# Side chains at the interface of a minibinder and an HMA domain-containing protein

The target is an HMA domain-containing protein from Eubacteriales.

Target sequence: MTGPKTENSKNRTQTFKIGGLQGGQHDKQEIETYLSELDGVDKVIVNLDEGMVSIDFDPQAIHTDYLRGILRSLGHEVLA

Starting binder sequence: GMTKEEVMRMLRKGIRYYEREERKRPSRSTRNVVIIFKIFLNRAGDPGVSEAALENIVDFFNLIVRMMAAAQ

In silico complex, binder last:
Amino acid sequence: MTGPKTENSKNRTQTFKIGGLQGGQHDKQEIETYLSELDGVDKVIVNLDEGMVSIDFDPQAIHTDYLRGILRSLGHEVLA
Amino acid sequence: GMTKEEVMRMLRKGIRYYEREERKRPSRSTRNVVIIFKIFLNRAGDPGVSEAALENIVDFFNLIVRMMAAAQ
Repeated sequence: MTGPKTENSKNRTQTFKIGGLQGGQHDKQEIETYLSELDGVDKVIVNLDEGMVSIDFDPQAIHTDYLRGILRSLGHEVLA
Repeated sequence: GMTKEEVMRMLRKGIRYYEREERKRPSRSTRNVVIIFKIFLNRAGDPGVSEAALENIVDFFNLIVRMMAAAQ
């Protein structure tokens, strides 16, 4: 089975445990919108029940630290 | 610490600088830095933005600038 991109064997999935998702669906939509604007981010899943954000991305296009920083700038504690 | 206006001015300067750099040497990394700084600018401009949020933006702005400079 081929994925959406054959070169994406270099993609990494990072999951962040997030505090501060008090806005519920609004926070989810905001995170998904902003992170999806980044070049090299292929998938963003926000699990409100678990307080988790999972991101599938190309680490050559964007550093994990940048993703963490965006989440913090939006007002979320990044716990792990 | 920096005021809201000083943070926004810093971000606008950063955006202009990296937009120019991206035009000179297109790269996904530079394009993403511009996008990130625009996200920070939008957040800093929120009427209710806290001092803690502004401080966090400044810290991360400085981190990104140092990382981009080291890559050159």

All structures and outcomes here are computational predictions, and none has been tested by experiment.

## Helices 2 and 3 against the target's helices

Round 1 makes two substitutions in the starting binder, I39→T on helix 2 and N56→D on helix 3. The result is a predicted loss, so the start remains the reference, the best design so far and the basis of the next round. The binder's I39 rests against target Y34, and threonine keeps that contact with a smaller, more polar side chain. Binder N56 only grazes target R72 and S73, whereas aspartate forms a salt bridge with R72. Poorer hydrophobic cover for the tyrosine ring may outweigh the new charge pair, but this round cannot separate the two effects.

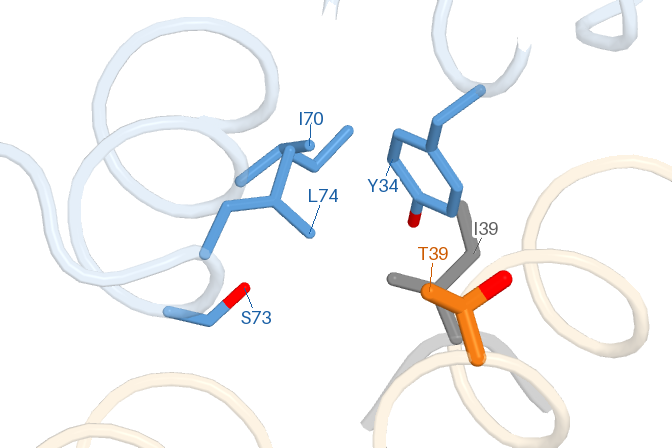
Binder I39→T near target Y34, I70, S73 and L74, with the old side chain in gray, the new one in orange and target residues in blue. Dashes in these pictures mark polar contacts in a single prediction; the text goes by what most predictions agree on, which may be fewer bonds.

In round 2, R43→K on binder helix 2 gives a predicted gain and becomes the reference. Arginine lies against target S73 and hydrogen-bonds to its backbone. Lysine shifts both interactions to target L74 and adds a salt bridge with target E30. Elsewhere, binder F40 picks up target I70, and binder I57 meets target S73. Since the charge is unchanged, the benefit probably comes from shape: a slimmer side chain may reach the glutamate while letting its neighbours settle closer.

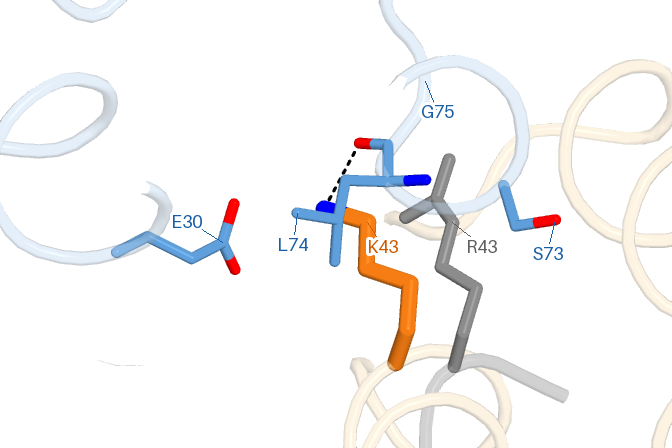
Binder R43→K with target E30, S73, L74 and G75.

## The acidic loops

Round 3 tries R28→H on binder helix 2, and a predicted loss leaves the reference as it is. The arginine lies along target D39 and A61 and forms salt bridges with target D39 and D58. Histidine keeps the packing and hydrogen-bonds to D39, but the salt bridges disappear. Being shorter and mostly uncharged at neutral pH, it is probably a poorer partner for these loop aspartates.

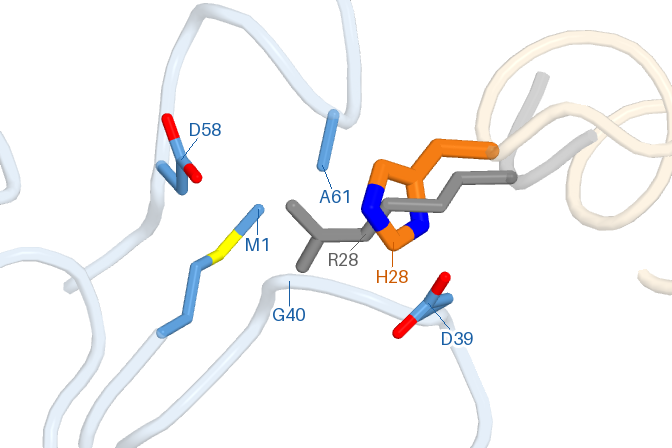
Binder R28→H with target D39, G40, D58 and A61.

## The surface around target G69

Round 4 brings F60→N to binder helix 3. The predicted gain is large, and this variant takes over as the reference. Phenylalanine spreads across target D65, Y66 and G69, while asparagine touches only G69. Meanwhile binder F40 gains contact with G69, and binder N42 hydrogen-bonds to target Y34. A glycine in a helix allows a partner to approach closely, so my reading is that the bulky ring props the surfaces apart. A side chain can touch a good deal of the target and still spoil the overall fit.

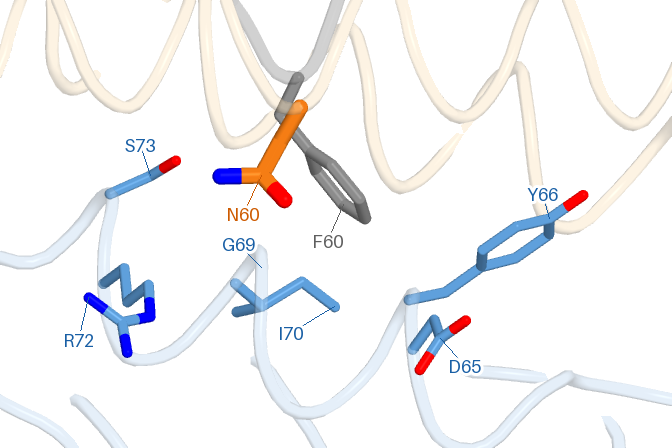
Binder F60→N with target D65, Y66, G69 and I70.

Round 5 pairs F40→L on binder helix 2 with N60→L on helix 3. Together they yield a predicted gain, and both enter the reference. Binder F40 contacts target G69, I70 and S73, but L40 merely brushes S73. Binder L60 keeps the asparagine's contact with G69 and extends to I70, a natural partner for an aliphatic side chain. Binder N56 also gains a backbone hydrogen bond with target S73, and binder L63 meets target D65. Helix 3 seems to take over surface that helix 2 gives up, though neither substitution can be credited alone.

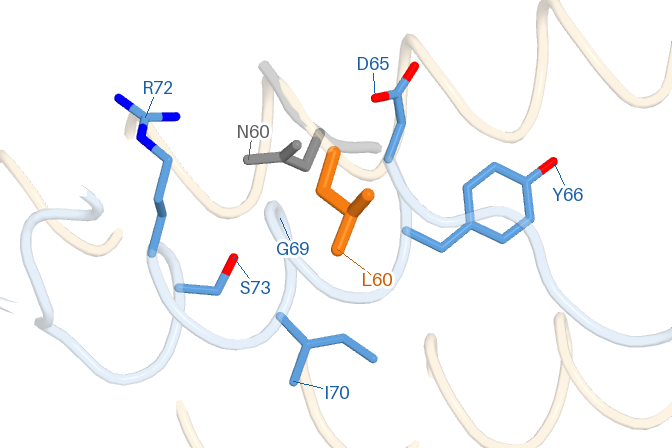
Binder N60→L with target D65, Y66, G69 and I70.

## Around target H63, S73, D39 and R72

In round 6, M67→V on binder helix 3 makes no appreciable predicted difference, and methionine stays. Both side chains sit against target H63 and Y66. The shorter, branched valine still reaches these rings, which suggests that methionine's length is unnecessary.

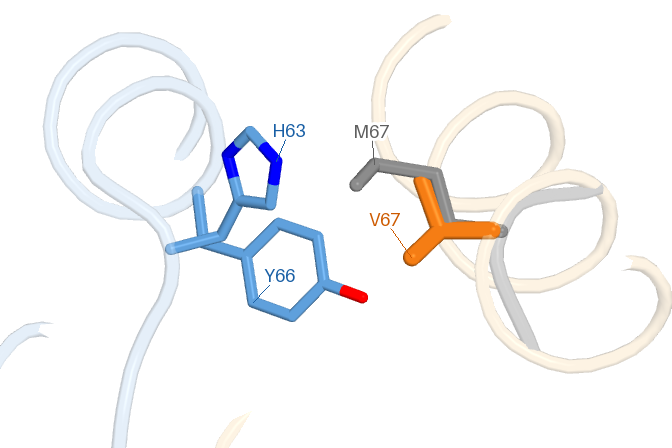
Binder M67→V with target H63 and Y66.

Round 7, L40→M on binder helix 2, comes out level with the reference and is set aside. Methionine, like leucine, only skims target S73, so its extra reach finds no new partner. The backbone hydrogen bond between binder N56 and S73 drops out at no evident cost.

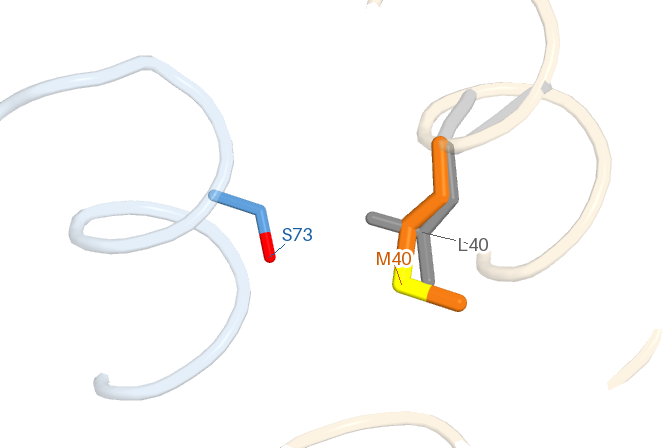
Binder L40→M beside target S73.

With R31→M on binder helix 2, round 8 shows neither a predicted gain nor a loss, so arginine is kept. In the reference it hardly reaches target D39, although the two form a salt bridge in the starting design. Methionine does lie against D39, but a nonpolar side chain presumably has little to offer a carboxylate.

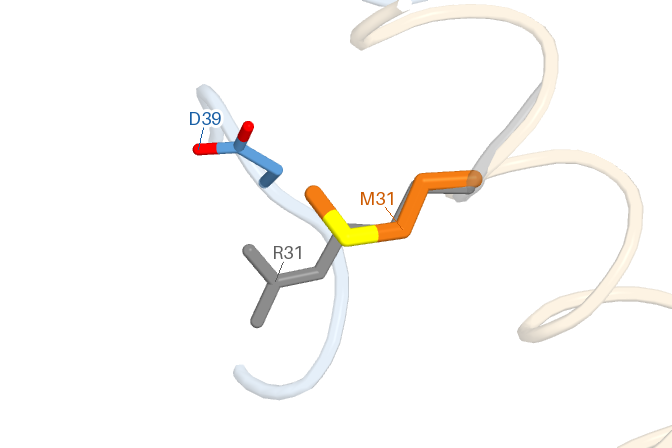
Binder R31→M beside target D39.

Round 9 makes N56→D alone on binder helix 3. The prediction is essentially unchanged, and the reference stands. Asparagine now rests on target R72, hydrogen-bonds to its side chain and backbone, and has a backbone hydrogen bond with target S73. Aspartate keeps the packing and exchanges those bonds for a salt bridge with R72, apparently an even trade. This points to I39→T as the likelier cause of the loss in round 1, though the surrounding binder has changed since then.

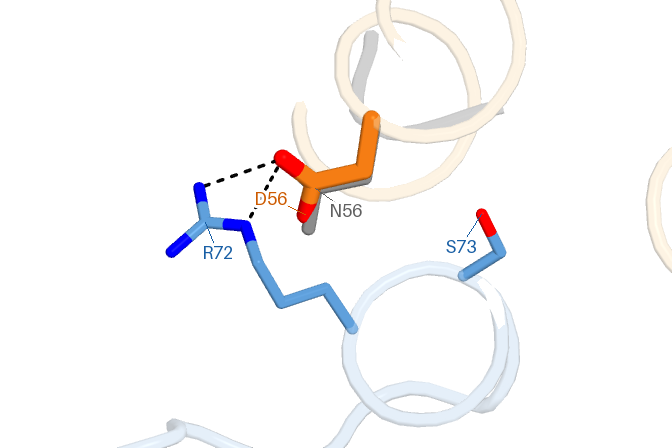
Binder N56→D with target R72 and S73.

Round 10 trims binder helix 3 with M67→A, which leaves the prediction about where it was and is not carried forward. Methionine's packing against target H63 and Y66 dwindles to a glancing touch on Y66. Taken with the valine result, this suggests that position 67 contributes little despite its visible contacts.

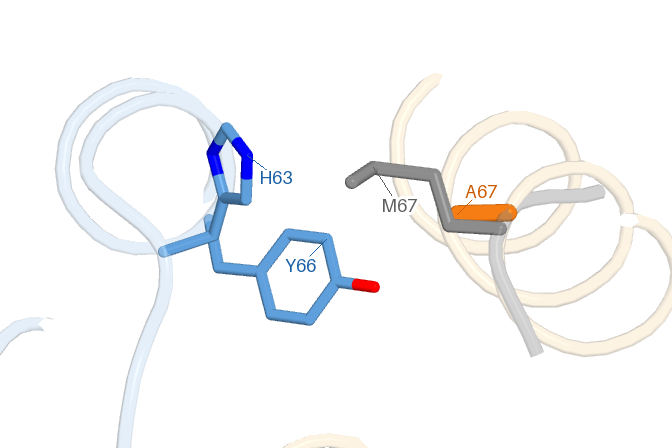
Binder M67→A with target H63 and Y66.

## The hydrophobic patch at target L38, Y66 and I70

Round 11 tests I36→V on binder helix 2. The predicted effect is neutral, and isoleucine remains. It spans target L38, Y66 and I70, whereas valine retains only I70, and binder N32 also loses its contact with L38. One might expect a penalty for thinning this patch, and the contacts do not explain its absence.

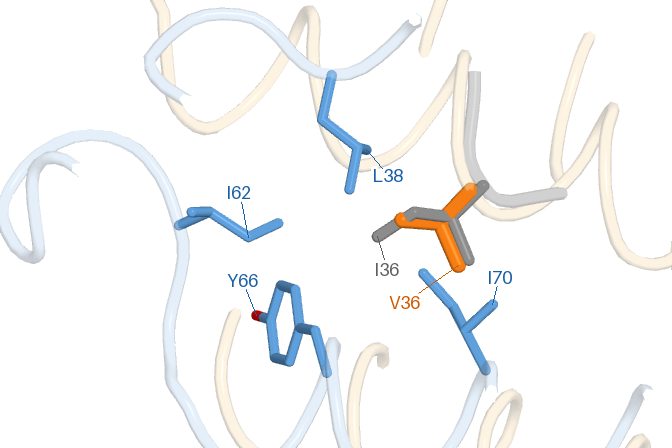
Binder I36→V with target L38, I62, Y66 and I70.

In round 12, L60→A on binder helix 3 roughly matches the reference without replacing it. Alanine stays against target G69 but gives up leucine's contact with target I70. That contact therefore looks dispensable, which cautions against using it to explain round 5. Across the residues tried at position 60, avoiding the aromatic ring seems to matter more than covering extra surface.

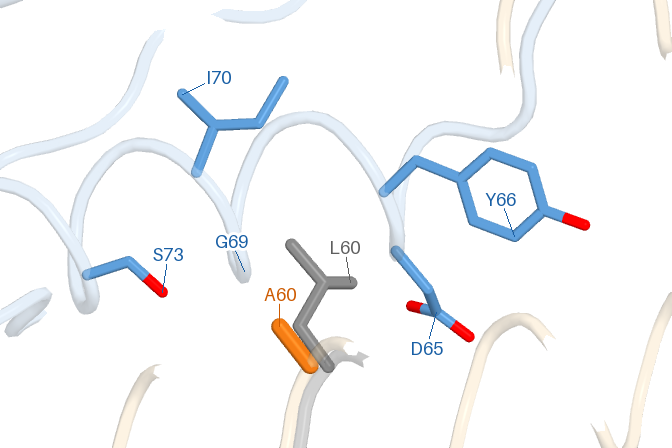
Binder L60→A with target D65, Y66, G69 and I70.

Round 13 introduces I64→L on binder helix 3, with no clear predicted change, and the reference is retained. Either isomer leans on target Y66. The ring appears to accept an aliphatic partner of this size wherever its branch falls.

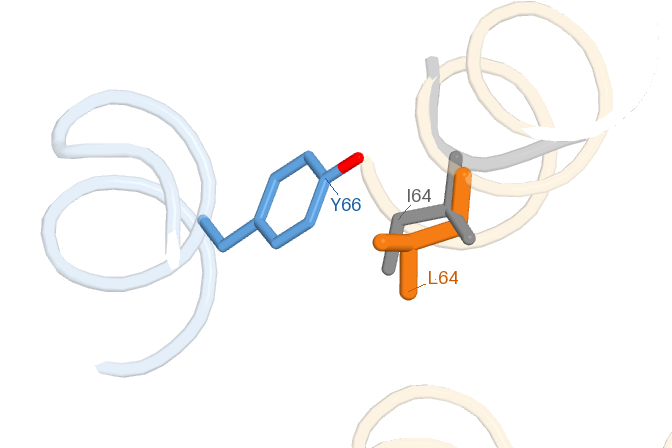
Binder I64→L beside target Y66.

## The helix ends near target R72 and E37

For A53→V on binder helix 3, round 14 predicts much the same result as the reference, so alanine stays. Alanine is barely in reach of target S73, and valine only grazes S73 and target G75. The added methyl groups probably sit too far out to bury useful surface.

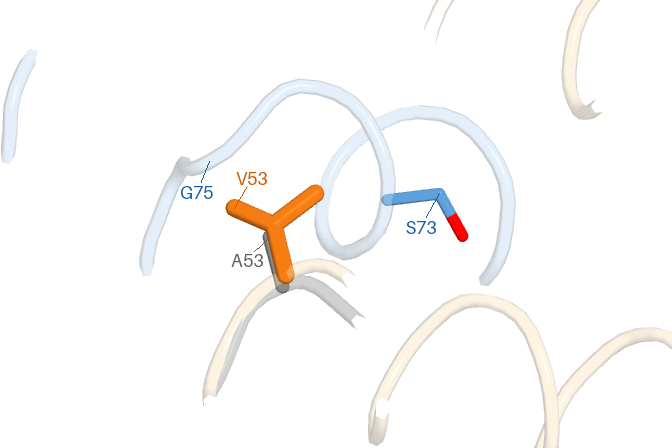
Binder A53→V with target S73 and G75.

Round 15 combines E51→D and N56→P on binder helix 3. The pair is predicted to be neutral, and neither is adopted. Position 51 has no consistent target contact with either acid. Proline at 56 loses asparagine's hydrogen bonds to target R72, but still rests on it and keeps the backbone hydrogen bond with target S73. Binder L60 also gains contact with target Y66. Proline often strains a helix, yet no net cost appears here.

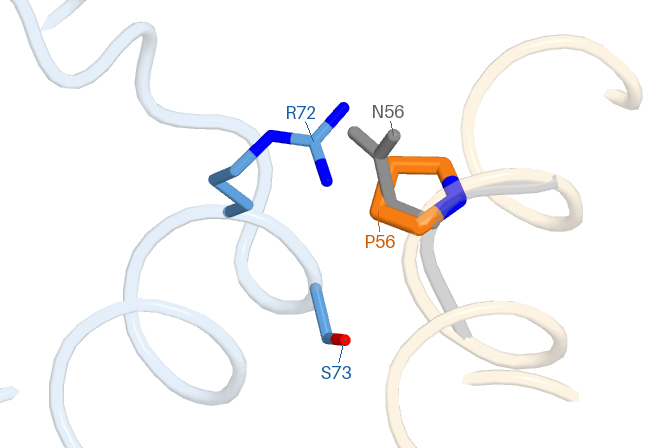
Binder N56→P with target R72 and S73.

Round 16 places I35→H on binder helix 2, and the prediction holds steady, as does the reference. Histidine preserves isoleucine's packing against target E37 and L38 and adds a hydrogen bond to E37. Binder R31 gains a salt bridge with target D39, while binder N32 and I36 both lose touch with L38. The new polar interactions may simply offset the lost packing.

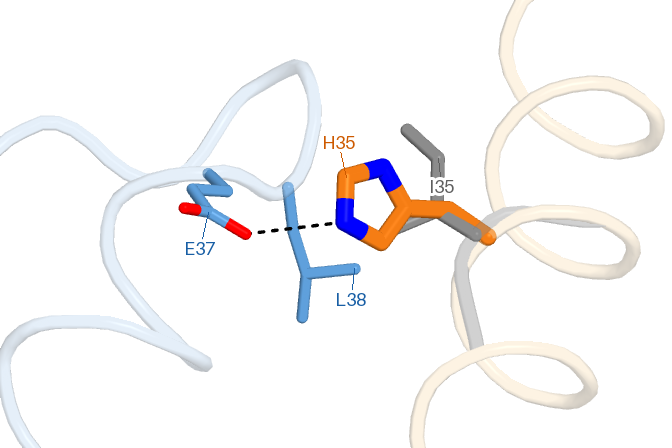
Binder I35→H with target E37 and L38.

Round 17 joins I35→N on binder helix 2 with N56→W on helix 3. No predicted gain or loss emerges, and neither is kept. Asparagine at 35 withdraws to a light touch on target E37 and L38, and binder N32 loses L38 too. Tryptophan at 56 lies against target R72 and keeps the backbone hydrogen bond with target S73, but lacks the bonds to R72. An indole can pair well with arginine, so the substitutions may compensate for each other, or both positions may just be permissive.

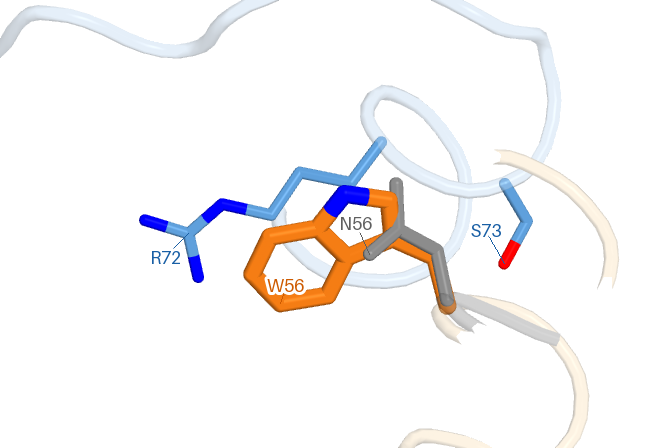
Binder N56→W with target R72 and S73.

## The whole interface

The best design overall is the reference set in round 5. It differs from the start by F40→L, R43→K and F60→L, and shows a large predicted gain with a confidently modelled interface.

Final binder sequence: GMTKEEVMRMLRKGIRYYEREERKRPSRSTRNVVIIFKILLNKAGDPGVSEAALENIVDLFNLIVRMMAAAQ

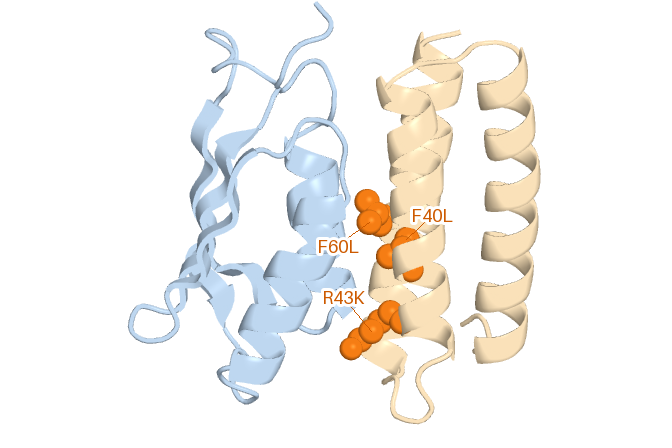
The final complex, with the target in pale blue, the binder in pale orange and side chains that differ from the start as orange spheres.

The predictions favor a helix 2 with positive charges flanking a hydrophobic middle. Binder R28 pairs with target D39 and D58, and nearby binder N32, which is never varied, hydrogen-bonds to the backbone of those loops. At binder position 43, lysine is preferred to arginine, although in the final model it keeps its packing against target L74 without the salt bridge to E30. Between the charges, binder I35, I36 and I39 cover target Y34, L38, Y66 and I70. Position 35 tolerates histidine and position 36 valine, while position 39 is probably best left hydrophobic.

On helix 3, the predictions favor leucine or alanine at binder position 60, opposite target G69, alongside leucine or methionine at position 40 on helix 2. Isoleucine or leucine at binder position 64 suits target Y66. Binder positions 31, 53, 56 and 67 accept the alternatives tried on the best design without improving it. The choices to avoid are phenylalanine at 60, histidine in place of arginine at 28 and, less certainly, threonine at 39.